The target is an acylphosphatase from Planctomycetaceae, a small enzyme that hydrolyses acyl phosphates. The nanobody's site on it spans two helices and a neighbouring strand, mixing acidic and hydrophobic side chains.

Target sequence: MCAGSQQPDSSAEAVCLRAIFQGRVQGVGFRYRTSKLASQYPIAGYVKNLSDGTVELVAQAGSKSILDQFFDDMMLMFATNVTDVSIQKSSPDPSCSQFEIKR

Starting nanobody: QWQLVESGGGLVQAGGSLRLSCTASGFILETFAVGWYRQTAGNEREWVAFIGLSGNTGYADSVEGRFTISRDNAKNTVYLQMNSLKPEDTAVYYCAAAERRLRNGPPERYWGQGTPVTVSS

Backbone model:
């Protein structure tokens, strides 16, 4: 269940990205700060700690420009934490309308 | 040719204020998200504040309410206004501009050379 953030824009093509962050990313407030940043953008999705010590982010928005800006802000916030990022395109989920922290 | 230059550091008494500047040459800073960081001897550089392309901002808990980041695109400059300074704010301050690309691999960004700030009691 997504937590209260802006719904993705319903214009021509929504975009969704899945990113895996490596580095000193668990136990450092990563998910909390990511969620707070996400509330400044019209994005939906989630951020989740994975059992291998990485963090998964799924983010969707009404345009790539929105995701690019959100991601740039994240990378500045976590400049000394993240050592590598793996990014894949994913299919948008129209039923997901919120951004949430997942366990 | 791409350079970021920090300026405005110096010695100030606790409770005082300083304004740091981060000026870009060789590129247009307006199209980059910009962050401020600080580093004390023997420690890793820590994030202090950012300003995004849409004007949104974020601050580390230790500085929120005392520091304000702002952008003056006409001067190709980002500022960090630091008020109510404390001795623990003593550090070398750096700015960085985020590269405008989502891509796999290690993150890349342009860093300045740093400007030292000393807050005495």
């Amino acid at each position: 269940m997504c937590a209260g953030s802006q719904q993705p824009d319903s214009s021509a093509e929504a975009v969704c990205l899945r990113a895996i962050f490596q580095g000193r990313v668990q136990g450092v407030g990563f998910r909390y700060r990511t969620s707070k940043l996400a509330s400044q953008y019209p994005i939906a999705g989630y951020v989740k700690n994975l059992s291998d010590g990485t963090v998964e982010l799924v983010a969707q928005a009404g345009s790539k420009s929105i995701l690019d800006q959100f991601f740039d802000d994240m990378m500045l916030m976590f400049a000394t934490n993240v050592t590598d990022v793996s990014i894949q395109k994913s299919s948008p989920d129209p039923s997901c309308s919120q951004f949430e922290i997942k366990r | 040719q791409w350079q970021l230059v920090e300026s405005g550091g110096g010695l100030v008494q606790a409770g005082g204020s300083l304004r740091l500047s981060c000026t870009a040459s060789g590129f247009i800073l307006e199209t980059f998200a910009v962050g401020w960081y600080r580093q004390t001897a023997g420690n890793e550089r820590e994030w202090v504040a950012f300003i995004g392309l849409s004007g949104n901002t974020g601050y580390a808990d230790s500085v929120e309410g005392r520091f304000t980041i702002s952008r003056d695109n006409a001067k190709n400059t980002v500022y960090l206004q630091m008020n109510s300074l404390k001795p623990e704010d003593t550090a070398v301050y750096y700015c960085a501009a985020a590269e405008r690309r989502l891509r796999n691999g290690p993150p890349e960004r342009y860093w300045g050379q740093g400007t030292p700030v000393t807050v005495s009691s």

Nothing here is measured: all structures and effects on binding come from a model. Residues are numbered sequentially along each chain, not by an antibody scheme, and belong to the nanobody unless marked as the target's. Each candidate is built on, and compared with, the parent, meaning the best design so far.

## Candidate 1: A33Y

A33 in CDR1 only grazes target D72, D73 and L76. With tyrosine here, predicted affinity falls, so the parent stays. The model cannot place this candidate confidently; the ring probably lacks room against the helix.

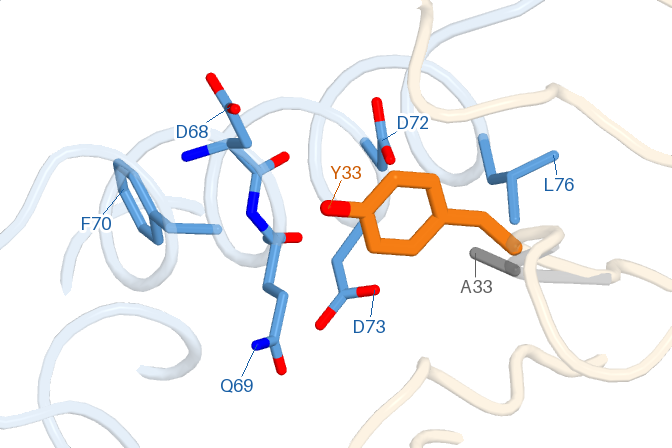
A33Y laid onto the parent's pose, with the old side chain gray, the new one orange and target residues, including D72, D73 and L76, blue. Throughout, dashed lines are the polar contacts of just the one model drawn; the text counts only contacts that most of the models share.

## Candidate 2: R109V

R109 in CDR3 rests against target A79. Predicted affinity rises sharply, and this candidate becomes the parent. Valine keeps that contact, while framework Y37 gains hydrogen bonds to the backbone of target M77 and A79 and shifts its packing to target T80. A compact, uncharged side chain may let this region settle better.

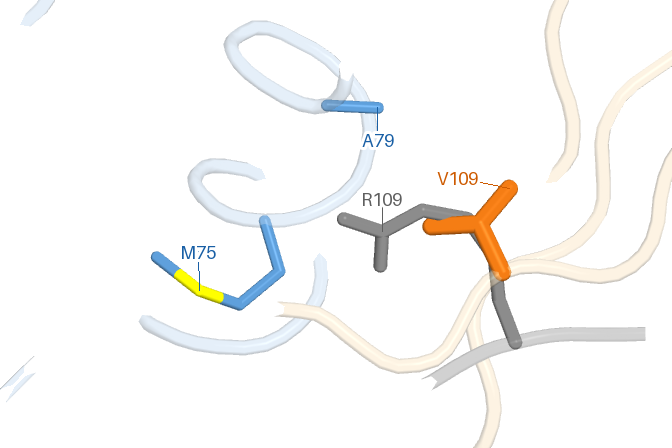
R109V beside target M75 and A79.

## Candidate 3: S54N+N56Y+P106L

In CDR2, S54 brushes target Q69, and N56 hydrogen-bonds to target Q40 and D73. P106 in CDR3 skims target T83 and D84. By the model, the candidate is far less likely to bind. Y56 meets target Q40 and Y41, and L106 meets target M75, D84 and V85, but A33, F50 and L102 lose contacts. The added bulk may displace the binder, though no single swap can be blamed.

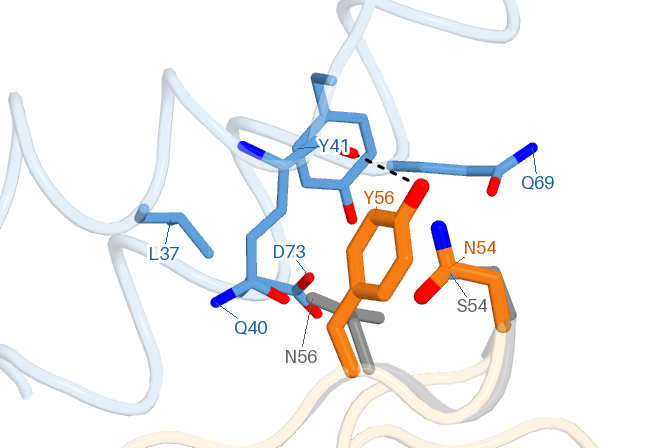
N56Y and S54N near target Q40, Y41, Q69 and D73.

## Candidate 4: A33F+N104W

A33 sits against target D72, and N104 in CDR3 hydrogen-bonds to the backbone of target I87. Predicted affinity falls steeply. No reliable pose emerges, so crowding at 33 and loss of the asparagine's bond are only possible explanations.

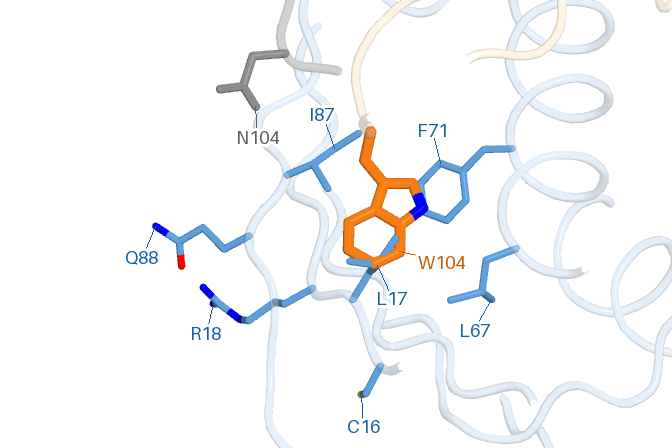
N104W laid onto the parent's pose, near target L17, F71 and I87.

## Candidate 5: F50H+R100W

F50 in CDR2 touches target L37, D73, L76 and M77, while R100 in CDR3 lies against target D72. The model rates this pair more likely to bind, and both swaps are carried forward. H50 loses target L37 but keeps the rest. W100 reaches target F71, M75 and I87, and its backbone hydrogen-bonds to target D72. Covering that hydrophobic patch plausibly helps, although the swaps are not separated.

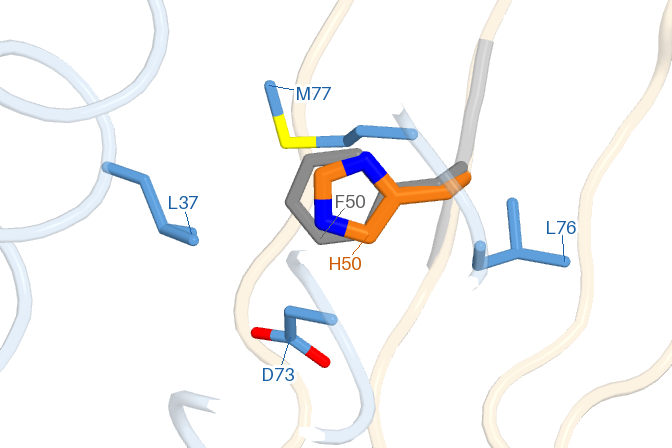
F50H among target L37, D73, L76 and M77.

## Candidate 6: V34S

V34 in CDR1 makes only glancing contact with target L76. Predicted affinity is about unchanged, and the parent is kept. Serine is just as peripheral, suggesting that this side chain contributes little to the interface.

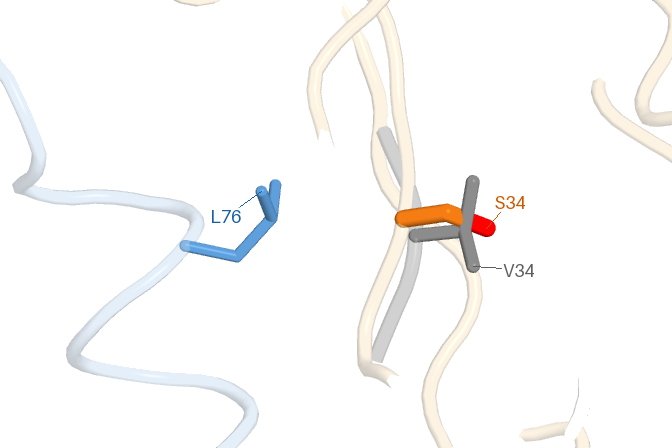
V34S near target L76.

## Candidate 7: V34I+G35L+G52Y

V34 and G35 in CDR1 graze target L76, and G52 in CDR2 grazes target D73. The result is a large fall in predicted affinity. There is no trustworthy pose to inspect, but the glycines may occupy places too tight for large side chains.

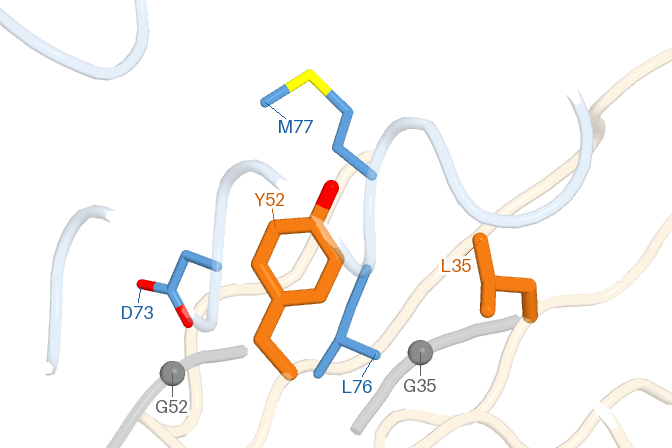
G52Y and G35L with target D73, L76 and M77.

## Candidate 8: A33K+V34E

A33 nestles against target D72 and L76, and V34 hardly reaches the latter. Binding becomes much less likely, by the model. That happens despite a salt bridge from K33 to target D73. Burying a long, charged side chain may cost more than the bridge returns, or E34 may disturb the nanobody's fold.

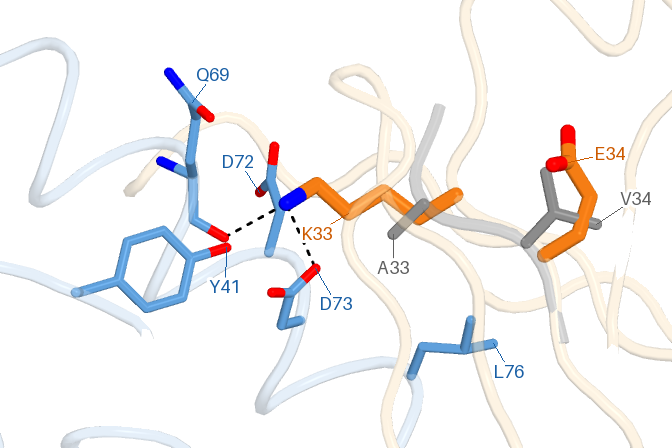
A33K and V34E near target D72, D73 and L76.

## Candidate 9: W100F+G105I

W100 covers target F71, M75 and I87, while the backbone of G105 in CDR3 hydrogen-bonds to target D84 and V85. Predicted affinity falls a long way. F100 still covers the patch, but I105 loses the glycine's bonds, and N104 lets go of target I87. This points to position 105, where a branched side chain probably disrupts pairing with the target strand.

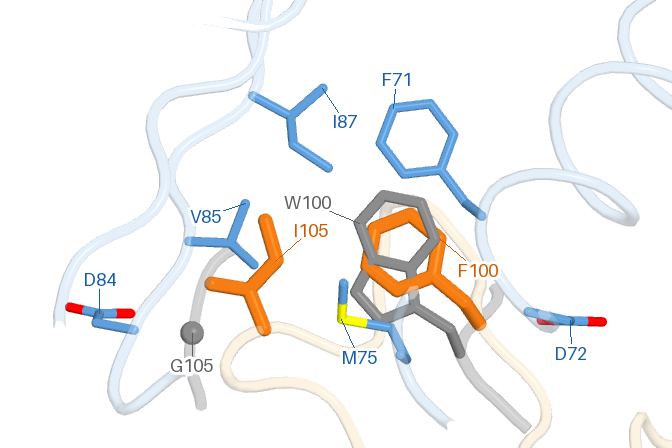
W100F and G105I with target F71, M75, D84, V85 and I87.

## Candidate 10: A33S

The parent's A33 contacts target D72 and L76. With serine, predicted affinity holds level, so alanine stays. S33 keeps these contacts and adds a hydrogen bond to target D73. Small size seems to matter more here than an extra polar bond.

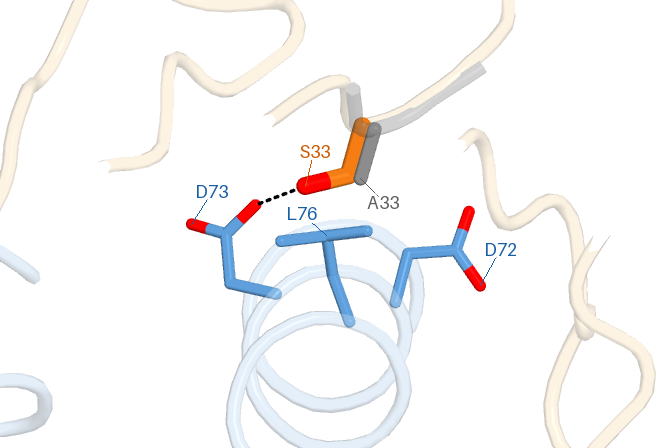
A33S beside target D72, D73 and L76.

## Candidate 11: P107I

P107 in CDR3 leans on target M75 and V82. The model finds this candidate far less likely to bind. Isoleucine adds contacts with target T83 and V85, including a backbone hydrogen bond, while G105 loses its bond to target D84. The contacts alone do not explain the fall; proline's rigidity may hold the loop in shape.

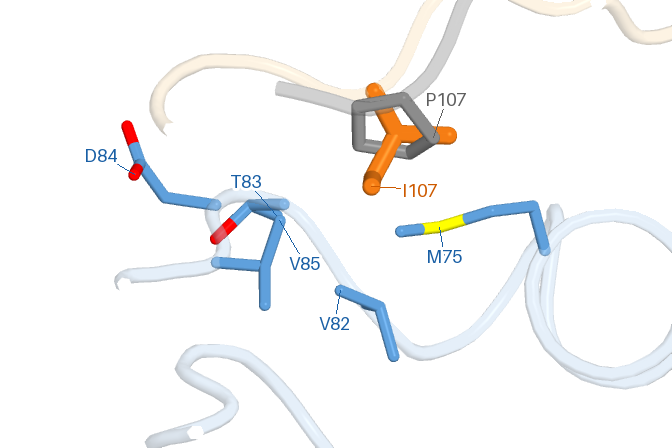
P107I with target M75, V82, T83 and V85.

## Candidate 12: H50N

H50 lies against target D73, L76 and M77. Predicted affinity falls. Asparagine still touches the latter two and hydrogen-bonds to the backbone of target D73, but a ring probably fills this partly hydrophobic surface better than a small amide.

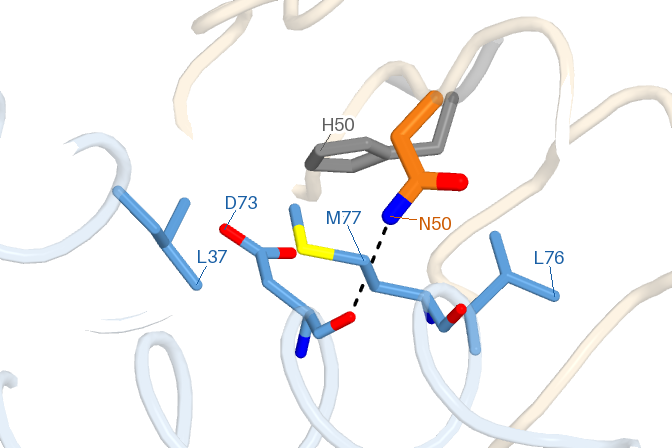
H50N among target L37, D73, L76 and M77.

## Candidate 13: L53I+Y59E+R101S

L53 and Y59 in CDR2 and R101 in CDR3 make only faint contacts: L53 with target Q69 and D73, Y59 with target K36, and R101 with target D72. By the model, binding is about as likely as before, and the parent stands. I53 now rests on target Q69 while the others stay marginal, consistent with a tolerant rim.

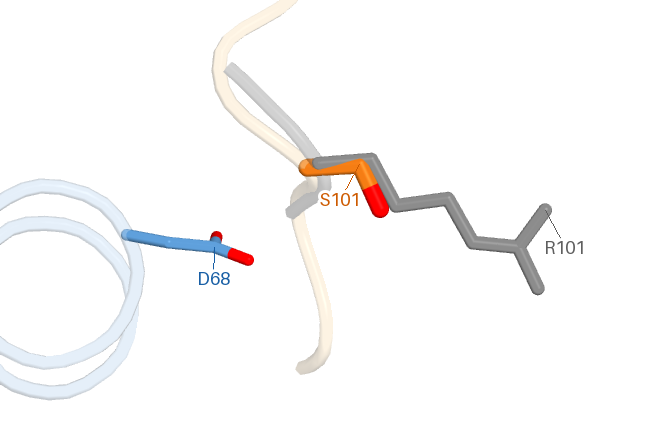
R101S near target D68.

## Candidate 14: S54L+T57S+G105W

S54 hydrogen-bonds to target Y41, the backbone of T57 in CDR2 to target Q40, and that of G105 to target D84 and V85. Predicted affinity falls sharply. All these bonds vanish, as does the one from N104 to target I87. The loss along the strand echoes G105I, although the CDR2 swaps may contribute.

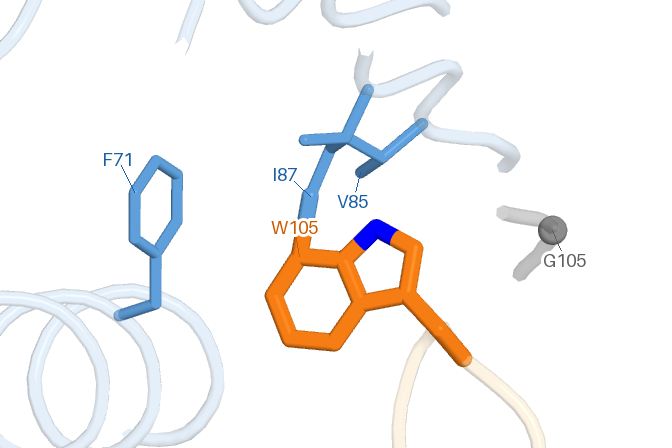
G105W near target F71, V85 and I87, with the parent laid onto the new pose.

## Candidate 15: H50F+W100R+N104R

H50 touches target D73, L76 and M77, W100 covers the patch around target F71, and N104 bonds to the backbone of target I87. This combination is much less likely to bind, by the model. F50 regains target L37, but R100 leaves the patch for target S65 and D72, and R104 loses the backbone bond. Undoing candidate 5 probably adds to a cost at 104.

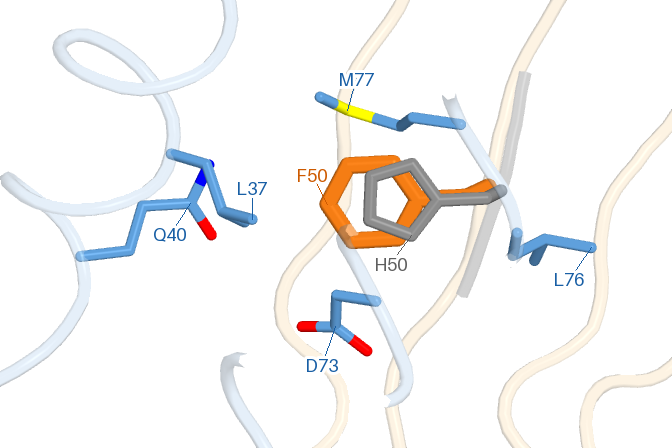
H50F with target L37, D73, L76 and M77.

## Candidate 16: N56I+W100F+P106S

N56 touches target Q40 and bonds to its backbone, W100 lies on target F71, M75 and I87, and P106 skims target T83 and D84. Predicted affinity rises, making this the new parent. I56 lies against target Q40 and Y41, F100 keeps the patch and reaches target V85, and S106 hydrogen-bonds to the backbone of target T83. G105 loses its bond to target D84 but stays paired with target V85. Any of the three swaps could supply the gain.

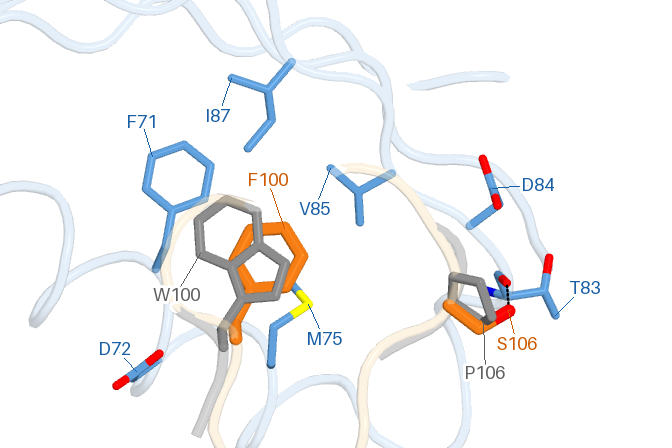
W100F and P106S with target F71, M75, T83, V85 and I87.

## Candidate 17: A33S+N104R

A33 touches target D72 and L76, and N104 holds the backbone of target I87. Predicted affinity falls. S33 bonds to target D73, while R104 loses the backbone bond and L102 loses target L67, D68 and F71. Since A33S alone is neutral in an earlier parent, N104R is the likelier cause.

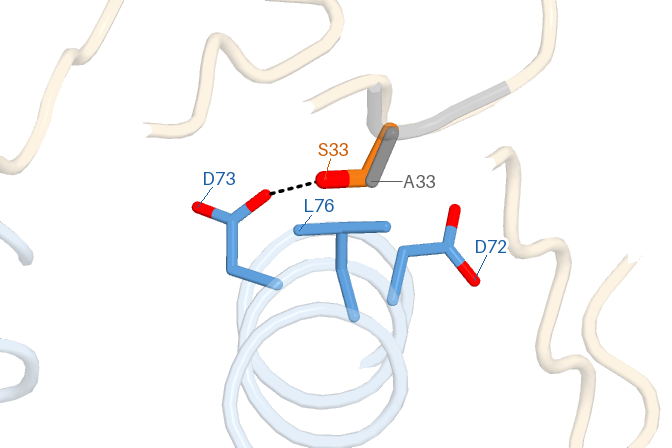
A33S near target D72, D73 and L76.

## The resulting design

Candidate 16 is the best overall, carrying F50H+N56I+R100F+P106S+R109V relative to the start. Its predicted affinity is far higher than the start's, and its interface is modelled with confidence.

Final sequence: QWQLVESGGGLVQAGGSLRLSCTASGFILETFAVGWYRQTAGNEREWVAHIGLSGITGYADSVEGRFTISRDNAKNTVYLQMNSLKPEDTAVYYCAAAEFRLRNGSPEVYWGQGTPVTVSS

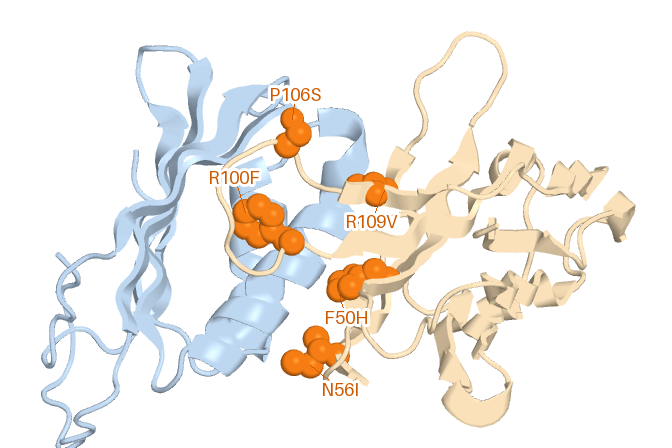
The whole final complex, with the target pale blue, the nanobody pale orange and side chains that differ from the start as orange spheres.

The predictions favor a CDR3 that covers hydrophobic surface while following the target strand. That means an aromatic residue at 100 over target F71, M75 and I87, with L102 alongside, and compact valine rather than arginine at 109. N104, G105 and S106 hydrogen-bond to the strand's backbone, and P107 probably braces the loop.

Against the helices, they favor a small residue at 33 and a ring at 50, and they accommodate isoleucine at 56. In the framework, Y37 bonds to the backbone around target L76, E44 forms a salt bridge with target R24, and D61 and E64 pair with target K36, though no swap tests these.

The predictions argue against bulk at 33 or 105, against replacing N104 or P107 and, less specifically, against enlarging G35 and G52 together. An added hydrogen bond or salt bridge does not by itself raise predicted affinity: the side chain apparently must also fit the space and preserve the loop's shape.